Designing a minibinder for a bacterial DUF4304 domain-containing protein

Target, the DUF4304 domain-containing protein: MDKKTVETLFGKALAPRGFKKKGTTWYREAQGLLQVVNLQKSSWGASFYVNLAFVPEGMSVEGMPRPKEYQCPIRIRLTSAYPDKKALIERLLRYEDVEMSDEQRTAGIEGMFHDMVLPFMDRLQTVDDLKRAIEGGTFHNASVILVARKHLGLPPP

Starting binder: RRRRRRRILREMRRLIRLARRALRALGKADAVARIFARSGGDIDAIYRGLKRIYLNIDDPSSPAARRFQRAFNLFDRLYEEYEDLR

Predicted complex (target, then binder):
Amino acid sequence: MDKKTVETLFGKALAPRGFKKKGTTWYREAQGLLQVVNLQKSSWGASFYVNLAFVPEGMSVEGMPRPKEYQCPIRIRLTSAYPDKKALIERLLRYEDVEMSDEQRTAGIEGMFHDMVLPFMDRLQTVDDLKRAIEGGTFHNASVILVARKHLGLPPP
Amino acid sequence: RRRRRRRILREMRRLIRLARRALRALGKADAVARIFARSGGDIDAIYRGLKRIYLNIDDPSSPAARRFQRAFNLFDRLYEEYEDLR
């Protein structure tokens, strides 16, 4: 499977849910926050990482409506959100690995969106949802910078 | 596999040097010195120390802070690949 086919599968899953594409990053306005899904190409091989990020209202990144994923104050890699699925996610996203057929990879990537990416983003559509998820430990192995914690009224890490 | 591992280590060391330079410009020279003194060159300890600084940046928008964040984000991405290889 090639790089462009993976990108197309991401767009096919995300566009019907209201995400808008810029490069290999998809953005959705939720209730008081911007949601970000990023497809990060590895510099070292034919693989991707999936990064999820959030920008609460009032925390604009250099005034940009569509910041880079790594500029976002709250970020988590999909493998960190679903650590019990890490091996599966990585195998799906090694898109030139011939041990998986293109049909199996397509179905697996569609399942990754249905079971993991979309439910995660759909559960975090308000600032209060995001605050509760951070308090509940969802982001304990992720990036929630101090400024974001202060903005949300959360204790320092 | 061994060839990829060596290339990733070299690139991580380059990104660590960029991160150190940015942190000195950000006024965190003492924190950087403590990380490297405690680490003894251990990449895992360096990663944990730099991640702690990254998560606690007070002003993420300054030019030095942006340079550090970029270097650390790229290092963090490579660190995950490195863990998969060992």
């Amino acid at each position: 499977m090639d790089k462009k086919t993976v990108e197309t599968l991401f767009g096919k899953a995300l566009a019907p849910r209201g995400f808008k594409k810029k490069g290999t990053t998809w953005y959705r306005e939720a209730q008081g926050l911007l949601q970000v899904v990023n497809l990060q190409k590895s510099s070292w091989g034919a693989s991707f990482y999936v990064n999820l990020a959030f920008v609460p209202e009032g925390m604009s990144v250099e005034g940009m409506p569509r910041p880079k994923e790594y500029q976002c104050p709250i970020r988590i890699r999909l493998t960190s959100a679903y650590p019990d699925k890490k091996a599966l996610i990585e195998r799906l996203l090694r898109y030139e690995d011939v041990e998986m057929s293109d049909e199996q990879r397509t179905a697996g990537i569609e399942g990754m969106f249905h079971d993991m990416v979309l439910p995660f983003m759909d559960r975090l559509q308000t600032v209060d949802d995001l605050k509760r998820a951070i308090e509940g430990g969802t982001f304990h192995n992720a990036s929630v910078i101090l400024v974001a914690r202060k903005h949300l009224g959360l204790p320092p890490p | 596999r061994r060839r990829r591992r060596r290339r990733i280590l070299r690139e991580m060391r380059r990104l660590i040097r960029l991160a150190r330079r940015a942190l000195r410009a950000l006024g965190k020279a003492d924190a950087v010195a403590r990380i490297f003194a405690r680490s003894g060159g251990d990449i895992d300890a360096i990663y944990r120390g730099l991640k702690r600084i990254y998560l606690n940046i007070d002003d993420p928008s300054s030019p030095a802070a942006r340079r550090f964040q970029r270097a650390f984000n790229l290092f963090d991405r490579l660190y995950e690949e490195y863990e998969d290889l060992r």

All structures and binding effects here are computational predictions, with no experimental measurements behind them.

Problem. The binder receives isoleucine in place of Leu78 and histidine in place of Glu81. Leu78 rests against target Trp44, while Glu81 hydrogen-bonds to target Ser42 and Trp44. Compared with the parent sequence, meaning the best design so far, does predicted binding improve?

Solution. No, it declines, and the parent stays. The variant has no reliable modelled placement. Histidine may fail to reproduce the carboxylate's hydrogen bonds, though either mutation could be responsible.

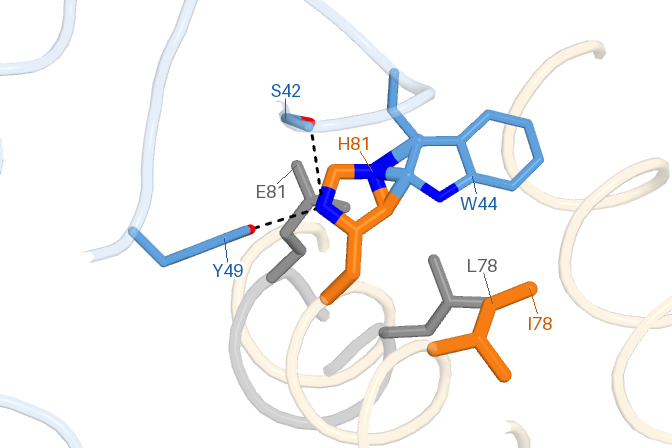
Histidine in place of Glu81 and isoleucine in place of Leu78, with old side chains gray, new ones orange, and target Ser42, Trp44 and Tyr49 blue. Dashes in these pictures mark polar contacts in a single prediction; the text goes by what most predictions agree on, which may be fewer bonds.

Problem. A variant has leucine in place of Ile46, phenylalanine in place of Arg70, glutamate in place of Asp76 and arginine in place of Glu80. Ile46 and Asp76 make no lasting contact, Arg70 grazes target Tyr70, and Glu80 forms a salt bridge with target Arg77. Claim: variant and parent bind about equally. True or false?

Solution. False; the variant is predicted to bind better and becomes the parent. Glu76 forms a salt bridge with target Arg75, probably helped by its longer reach, and binder Lys51 gains a hydrogen bond to target Ser143. These gains may outweigh putting Arg80 beside the like-charged target Arg77.

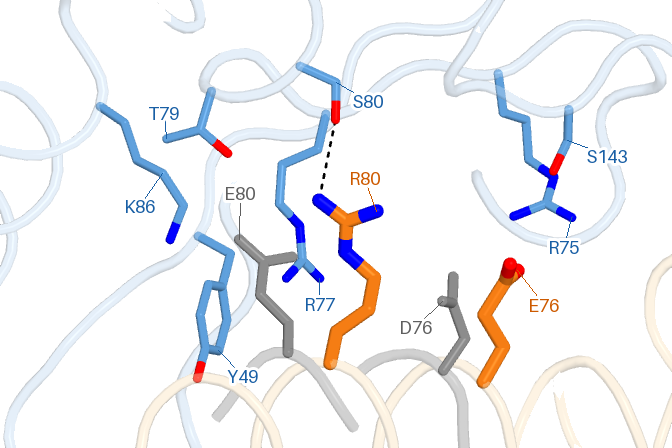
Arginine in place of Glu80 and glutamate in place of Asp76, with target residues including Arg75 and Arg77.

Problem. Glutamate goes in place of Ile8, tyrosine in place of both Lys51 and Leu55, and alanine in place of Asn56. On the target, Ile8 touches Trp44, Lys51 and Leu55 contact Ser143, and Asn56 brushes Leu146 and Pro157. Which way does predicted affinity move?

Solution. Downward, so the parent is kept. Tyr55 lies against target Ile145, Leu146 and Pro157, but Tyr51 loses the Ser143 hydrogen bond. Glu8 also brings a charge to target Trp44, whose ring may prefer a nonpolar neighbour.

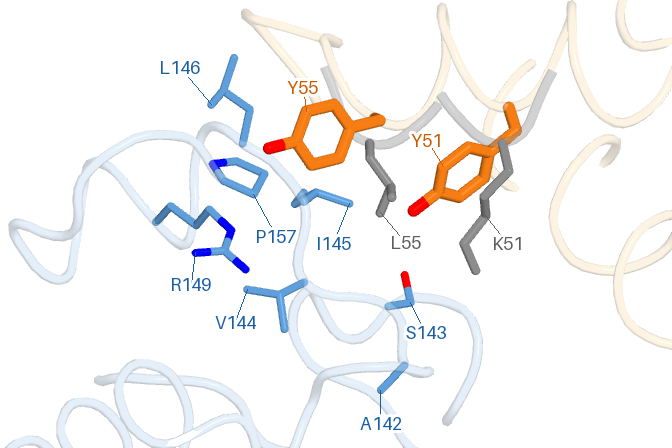
Tyrosines in place of Leu55 and Lys51, with target residues including Ser143, Ile145 and Leu146.

Problem. Consider valine in place of Arg4, asparagine in place of Arg66 and tyrosine in place of Glu76. Arg4 hydrogen-bonds to the backbone of target Trp44, while Arg66 and Glu76 form salt bridges with target Glu62 and Arg75, respectively. Is this variant worth synthesizing for tighter binding?

Solution. No, it is predicted to bind far worse and is dropped. No dependable binding position emerges, plausibly because charged anchors disappear from several places at once.

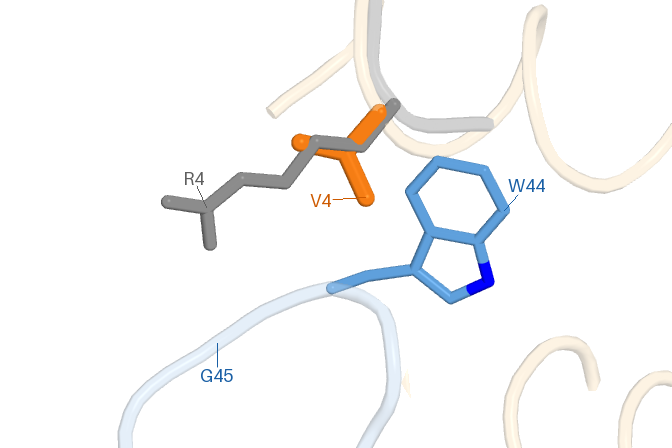
Valine in place of Arg4, with target Trp44 and Gly45.

Problem. This variant has proline in place of Asn56, arginine in place of Asp58, and alanine in place of both Glu76 and Glu81. Asn56 makes only glancing contact, while the acidic residues engage target Lys150, Arg75 and Ser42, respectively. Is the change favourable for binding?

Solution. No, it is predicted to be strongly unfavourable, and the parent stands. The model cannot place the binder with confidence. Alanines cannot supply the glutamates' polar bonds, and proline may distort the third helix.

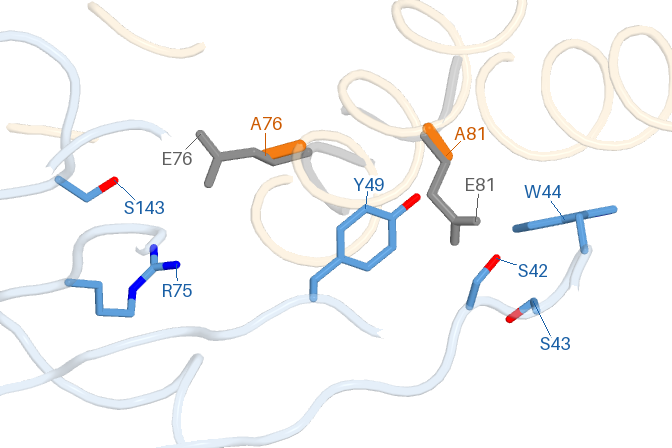
Alanines in place of Glu81 and Glu76, laid onto the parent's pose, with target residues including Ser42 and Arg75.

Problem. Take glutamine in place of Asp58 and tyrosine in place of both Glu81 and Asp84. Asp58 pairs with target Lys150, Glu81 nestles against target Ser42, Trp44 and Tyr49, and Asp84 hydrogen-bonds to that Tyr49. Does this reduce affinity?

Solution. Yes, predicted affinity falls steeply, and the variant is discarded. Its placement is uncertain. Bulky rings may fit poorly where carboxylates accepted hydrogen bonds.

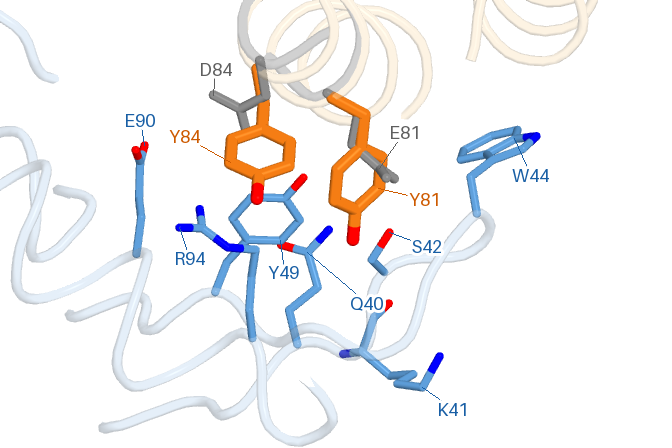
Tyrosines in place of Glu81 and Asp84, laid onto the parent's pose, with target residues including Ser42, Trp44 and Tyr49.

Problem. A variant carries valine in place of Leu55 and proline in place of Arg77. Leu55 touches target Ser143 and shares a backbone hydrogen bond with target Leu146; binder Arg77 forms a salt bridge with target Glu69. Does predicted binding improve on the parent's?

Solution. No, it declines sharply, leaving the parent in place. No convincing complex is modelled. Proline removes the charge and probably disrupts the fourth helix, and valine is also poorly suited to helices.

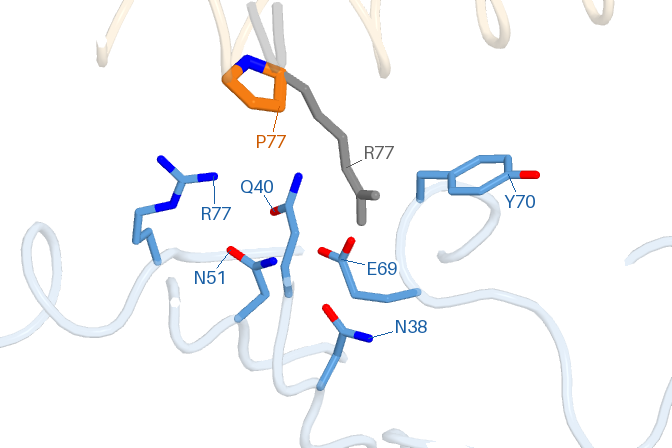
Proline in place of binder Arg77, with target residues including Gln40, Glu69 and Tyr70.

Problem. Histidine goes in place of Arg1, which has no stable target contact, and leucine in place of Ile57, a loop residue that skims target Leu146 and Val147. Claim: variant and parent bind about equally. True or false?

Solution. False; the variant binds better in the prediction and is the new parent. His1 stays free of the target and Leu57 still only skims it, so the contacts do not explain the gain.

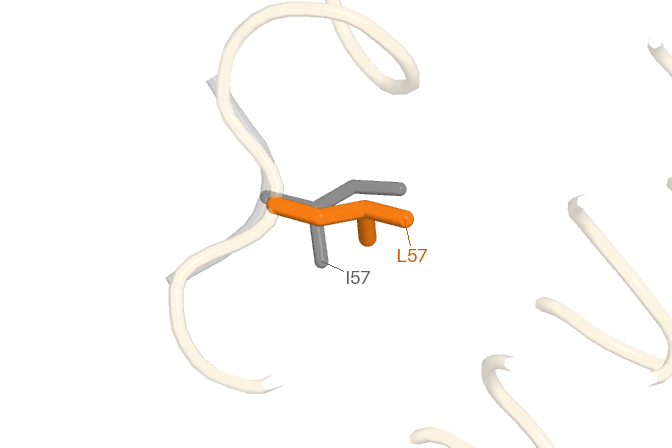
Leucine in place of Ile57, with no target residue near enough to draw.

Problem. Consider methionine in place of Leu55, which sits against target Ser143, and alanine in place of Arg66, which pairs with target Glu62. Where does predicted affinity go?

Solution. Far downward, and the parent is retained. The binder's position becomes unreliable. Leucine's shape may matter at 55, where tyrosine and valine also appeared in losing variants, but the missing arginine could contribute.

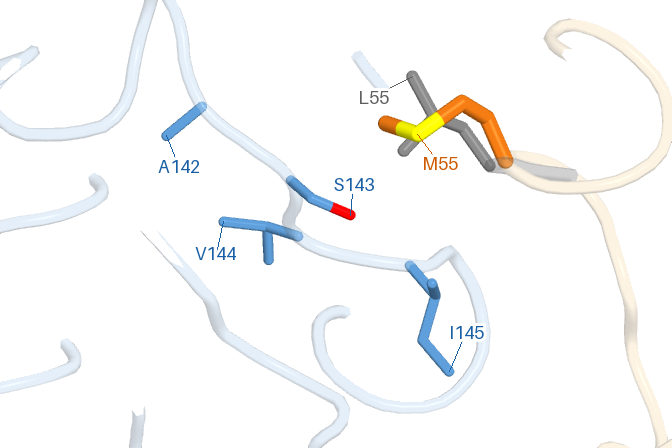
Methionine in place of Leu55, with target residues Ala142 through Ile145.

Problem. A variant has glycine in place of both Ala29 and Asn73, and arginine in place of Phe70. Ala29 has no steady contact, Phe70 grazes target Tyr70, and Asn73 hydrogen-bonds to target Arg75 and the Tyr70 backbone. Is it worth synthesizing for tighter binding?

Solution. Yes, the predicted gain makes it likely worthwhile, and it becomes the parent. Gly73 gives up those hydrogen bonds, but the restored Arg70 hydrogen-bonds to target Tyr70, and both it and binder Leu74 press against that residue. Removing the asparagine side chain may let the helix settle closer.

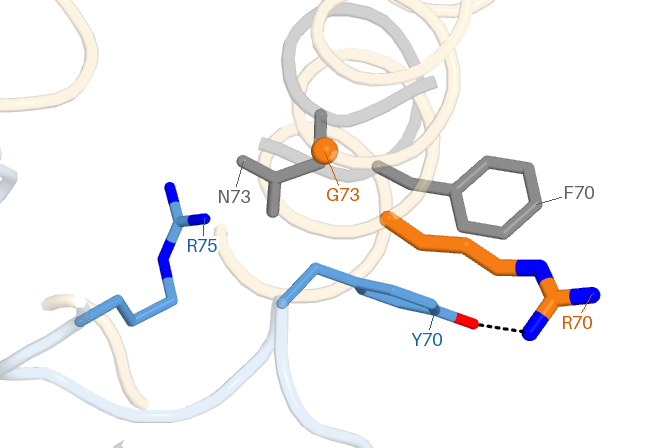
Glycine in place of Asn73 and arginine in place of Phe70, with target Tyr70 and Arg75.

Problem. Phenylalanine goes in place of Arg7, which leans on target Trp44, and lysine in place of Arg77, which contacts target Asn38, Gln40, Glu69 and Tyr70. Could you say whether this favours binding?

Solution. No, the prediction is unfavourable, and the parent stays. Phe7 makes no lasting contact. Lys77 keeps the Glu69 salt bridge but loses the Asn38 hydrogen bond and the Tyr70 packing, suggesting that arginine's broad, flat tip offers more than charge.

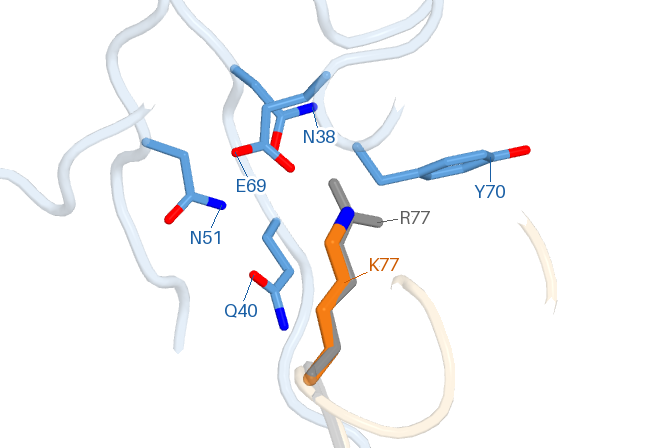
Lysine in place of binder Arg77, with target residues including Asn38, Glu69 and Tyr70.

Problem. Take tyrosine in place of Asn56, which brushes target Leu146, and glutamine in place of Arg66, which now rests on target Val61. Does this reduce affinity?

Solution. No, predicted affinity increases, and both mutations are carried forward. Tyr56 lies against target Pro157 and hydrogen-bonds to its backbone, while binder Leu57 gains a backbone hydrogen bond with target Val147. Gln66 makes little contact, so the pairing of aromatic ring and proline is the likelier, though unproven, cause.

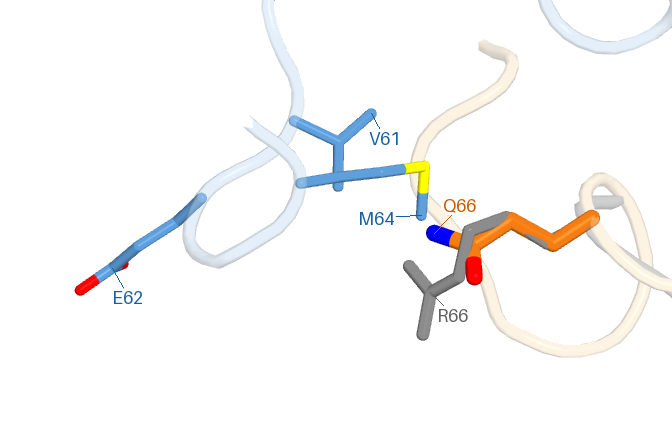
Glutamine in place of Arg66, with target Val61, Glu62 and Met64.

Problem. Alanine goes in place of both Asp30, which has no steady contact, and Pro60, which touches target Val147. Is predicted binding improved over the parent's?

Solution. Yes, it improves, and this variant becomes the parent. Ala60 only grazes the target, and binder Asp58 has no salt bridge to target Lys150 here, but Glu81 gains a hydrogen bond to target Tyr49. The loop may allow a better overall fit without proline, though the contacts leave the cause unclear.

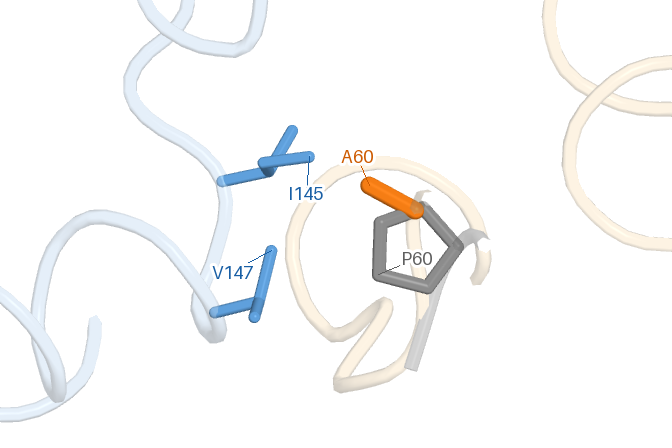
Alanine in place of Pro60, with target Ile145 and Val147.

Problem. A variant has valine in place of Ile8, methionine in place of Tyr54 and phenylalanine in place of Leu74. These touch target Trp44, Ile145 and Tyr70, respectively, and Tyr54 also hydrogen-bonds to target Arg75. Claim: variant and parent bind about equally. True or false?

Solution. False; the variant is predicted to bind far worse and is set aside. Each new side chain keeps its packing partner, but Met54 loses the Arg75 hydrogen bond and binder Leu55 slips off target Ser143. The missing tyrosine hydroxyl is a plausible cause.

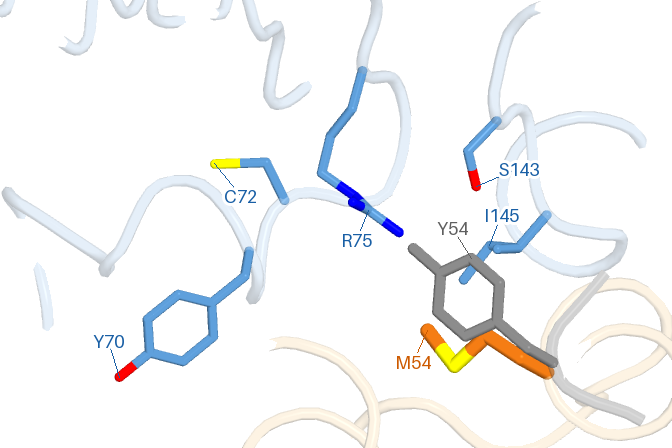
Methionine in place of Tyr54, with target residues including Arg75 and Ile145.

Problem. Consider lysine in place of Arg4 and leucine in place of Ile8. Both old residues lie against target Trp44, and Arg4 hydrogen-bonds to its backbone. Which way does predicted affinity move?

Solution. It stays about level, and the parent is kept. Lys4 reproduces arginine's contacts, while Leu8 loses steady contact, suggesting some tolerance in this part of the first helix.

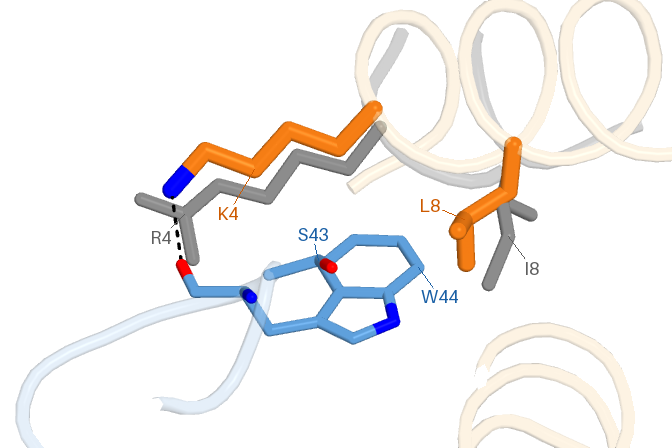
Lysine in place of Arg4 and leucine in place of Ile8, with target Ser43 and Trp44.

The best design overall is the variant that introduced Ala30 and Ala60, predicted to bind far better than the starting binder: HRRRRRRILREMRRLIRLARRALRALGKGAAVARIFARSGGDIDALYRGLKRIYLYLDDASSPAAQRFQRAFGLFERLYREYEDLR

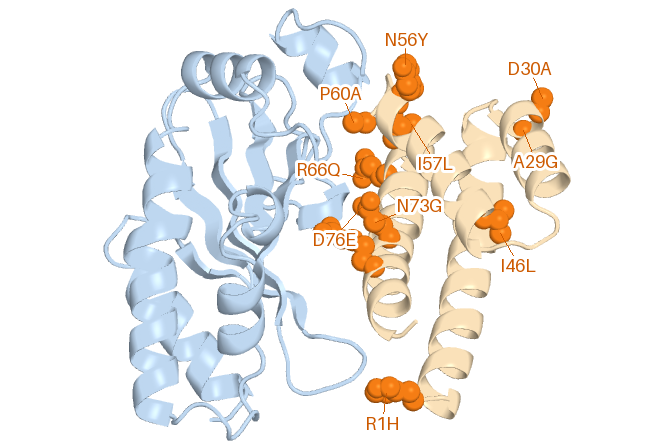
The final complex, with the target pale blue, the binder pale orange and side chains that differ from the start as orange spheres.

Because mutations came in groups, the lessons for single positions are inferences. Along the binder's fourth helix, the predictions favour glutamate at 76 for target Arg75, arginine at 77 for target Asn38, Gln40, Glu69 and Tyr70, and glutamate at 81 for target Ser42, Ser43 and Tyr49. Binder Arg70 and Leu74 cover target Tyr70, with glycine tolerated at 73.

On the third helix, they favour lysine at 51 and leucine at 55 against target Ser143, tyrosine at 54 for target Arg75 and Ile145, and tyrosine at 56 for target Pro157. The backbone at binder positions 55 and 57 hydrogen-bonds to the target's Leu146–Val147 stretch. Target Trp44 suits a long basic side chain at binder position 4 and nonpolar neighbours such as Ile8 and Leu85.

The predictions argue against prolines in the contacting helices, against stripping the carboxylates from 76 or 81, and against replacing the binder's Tyr54, Leu55 or Arg77, even with chemically similar residues.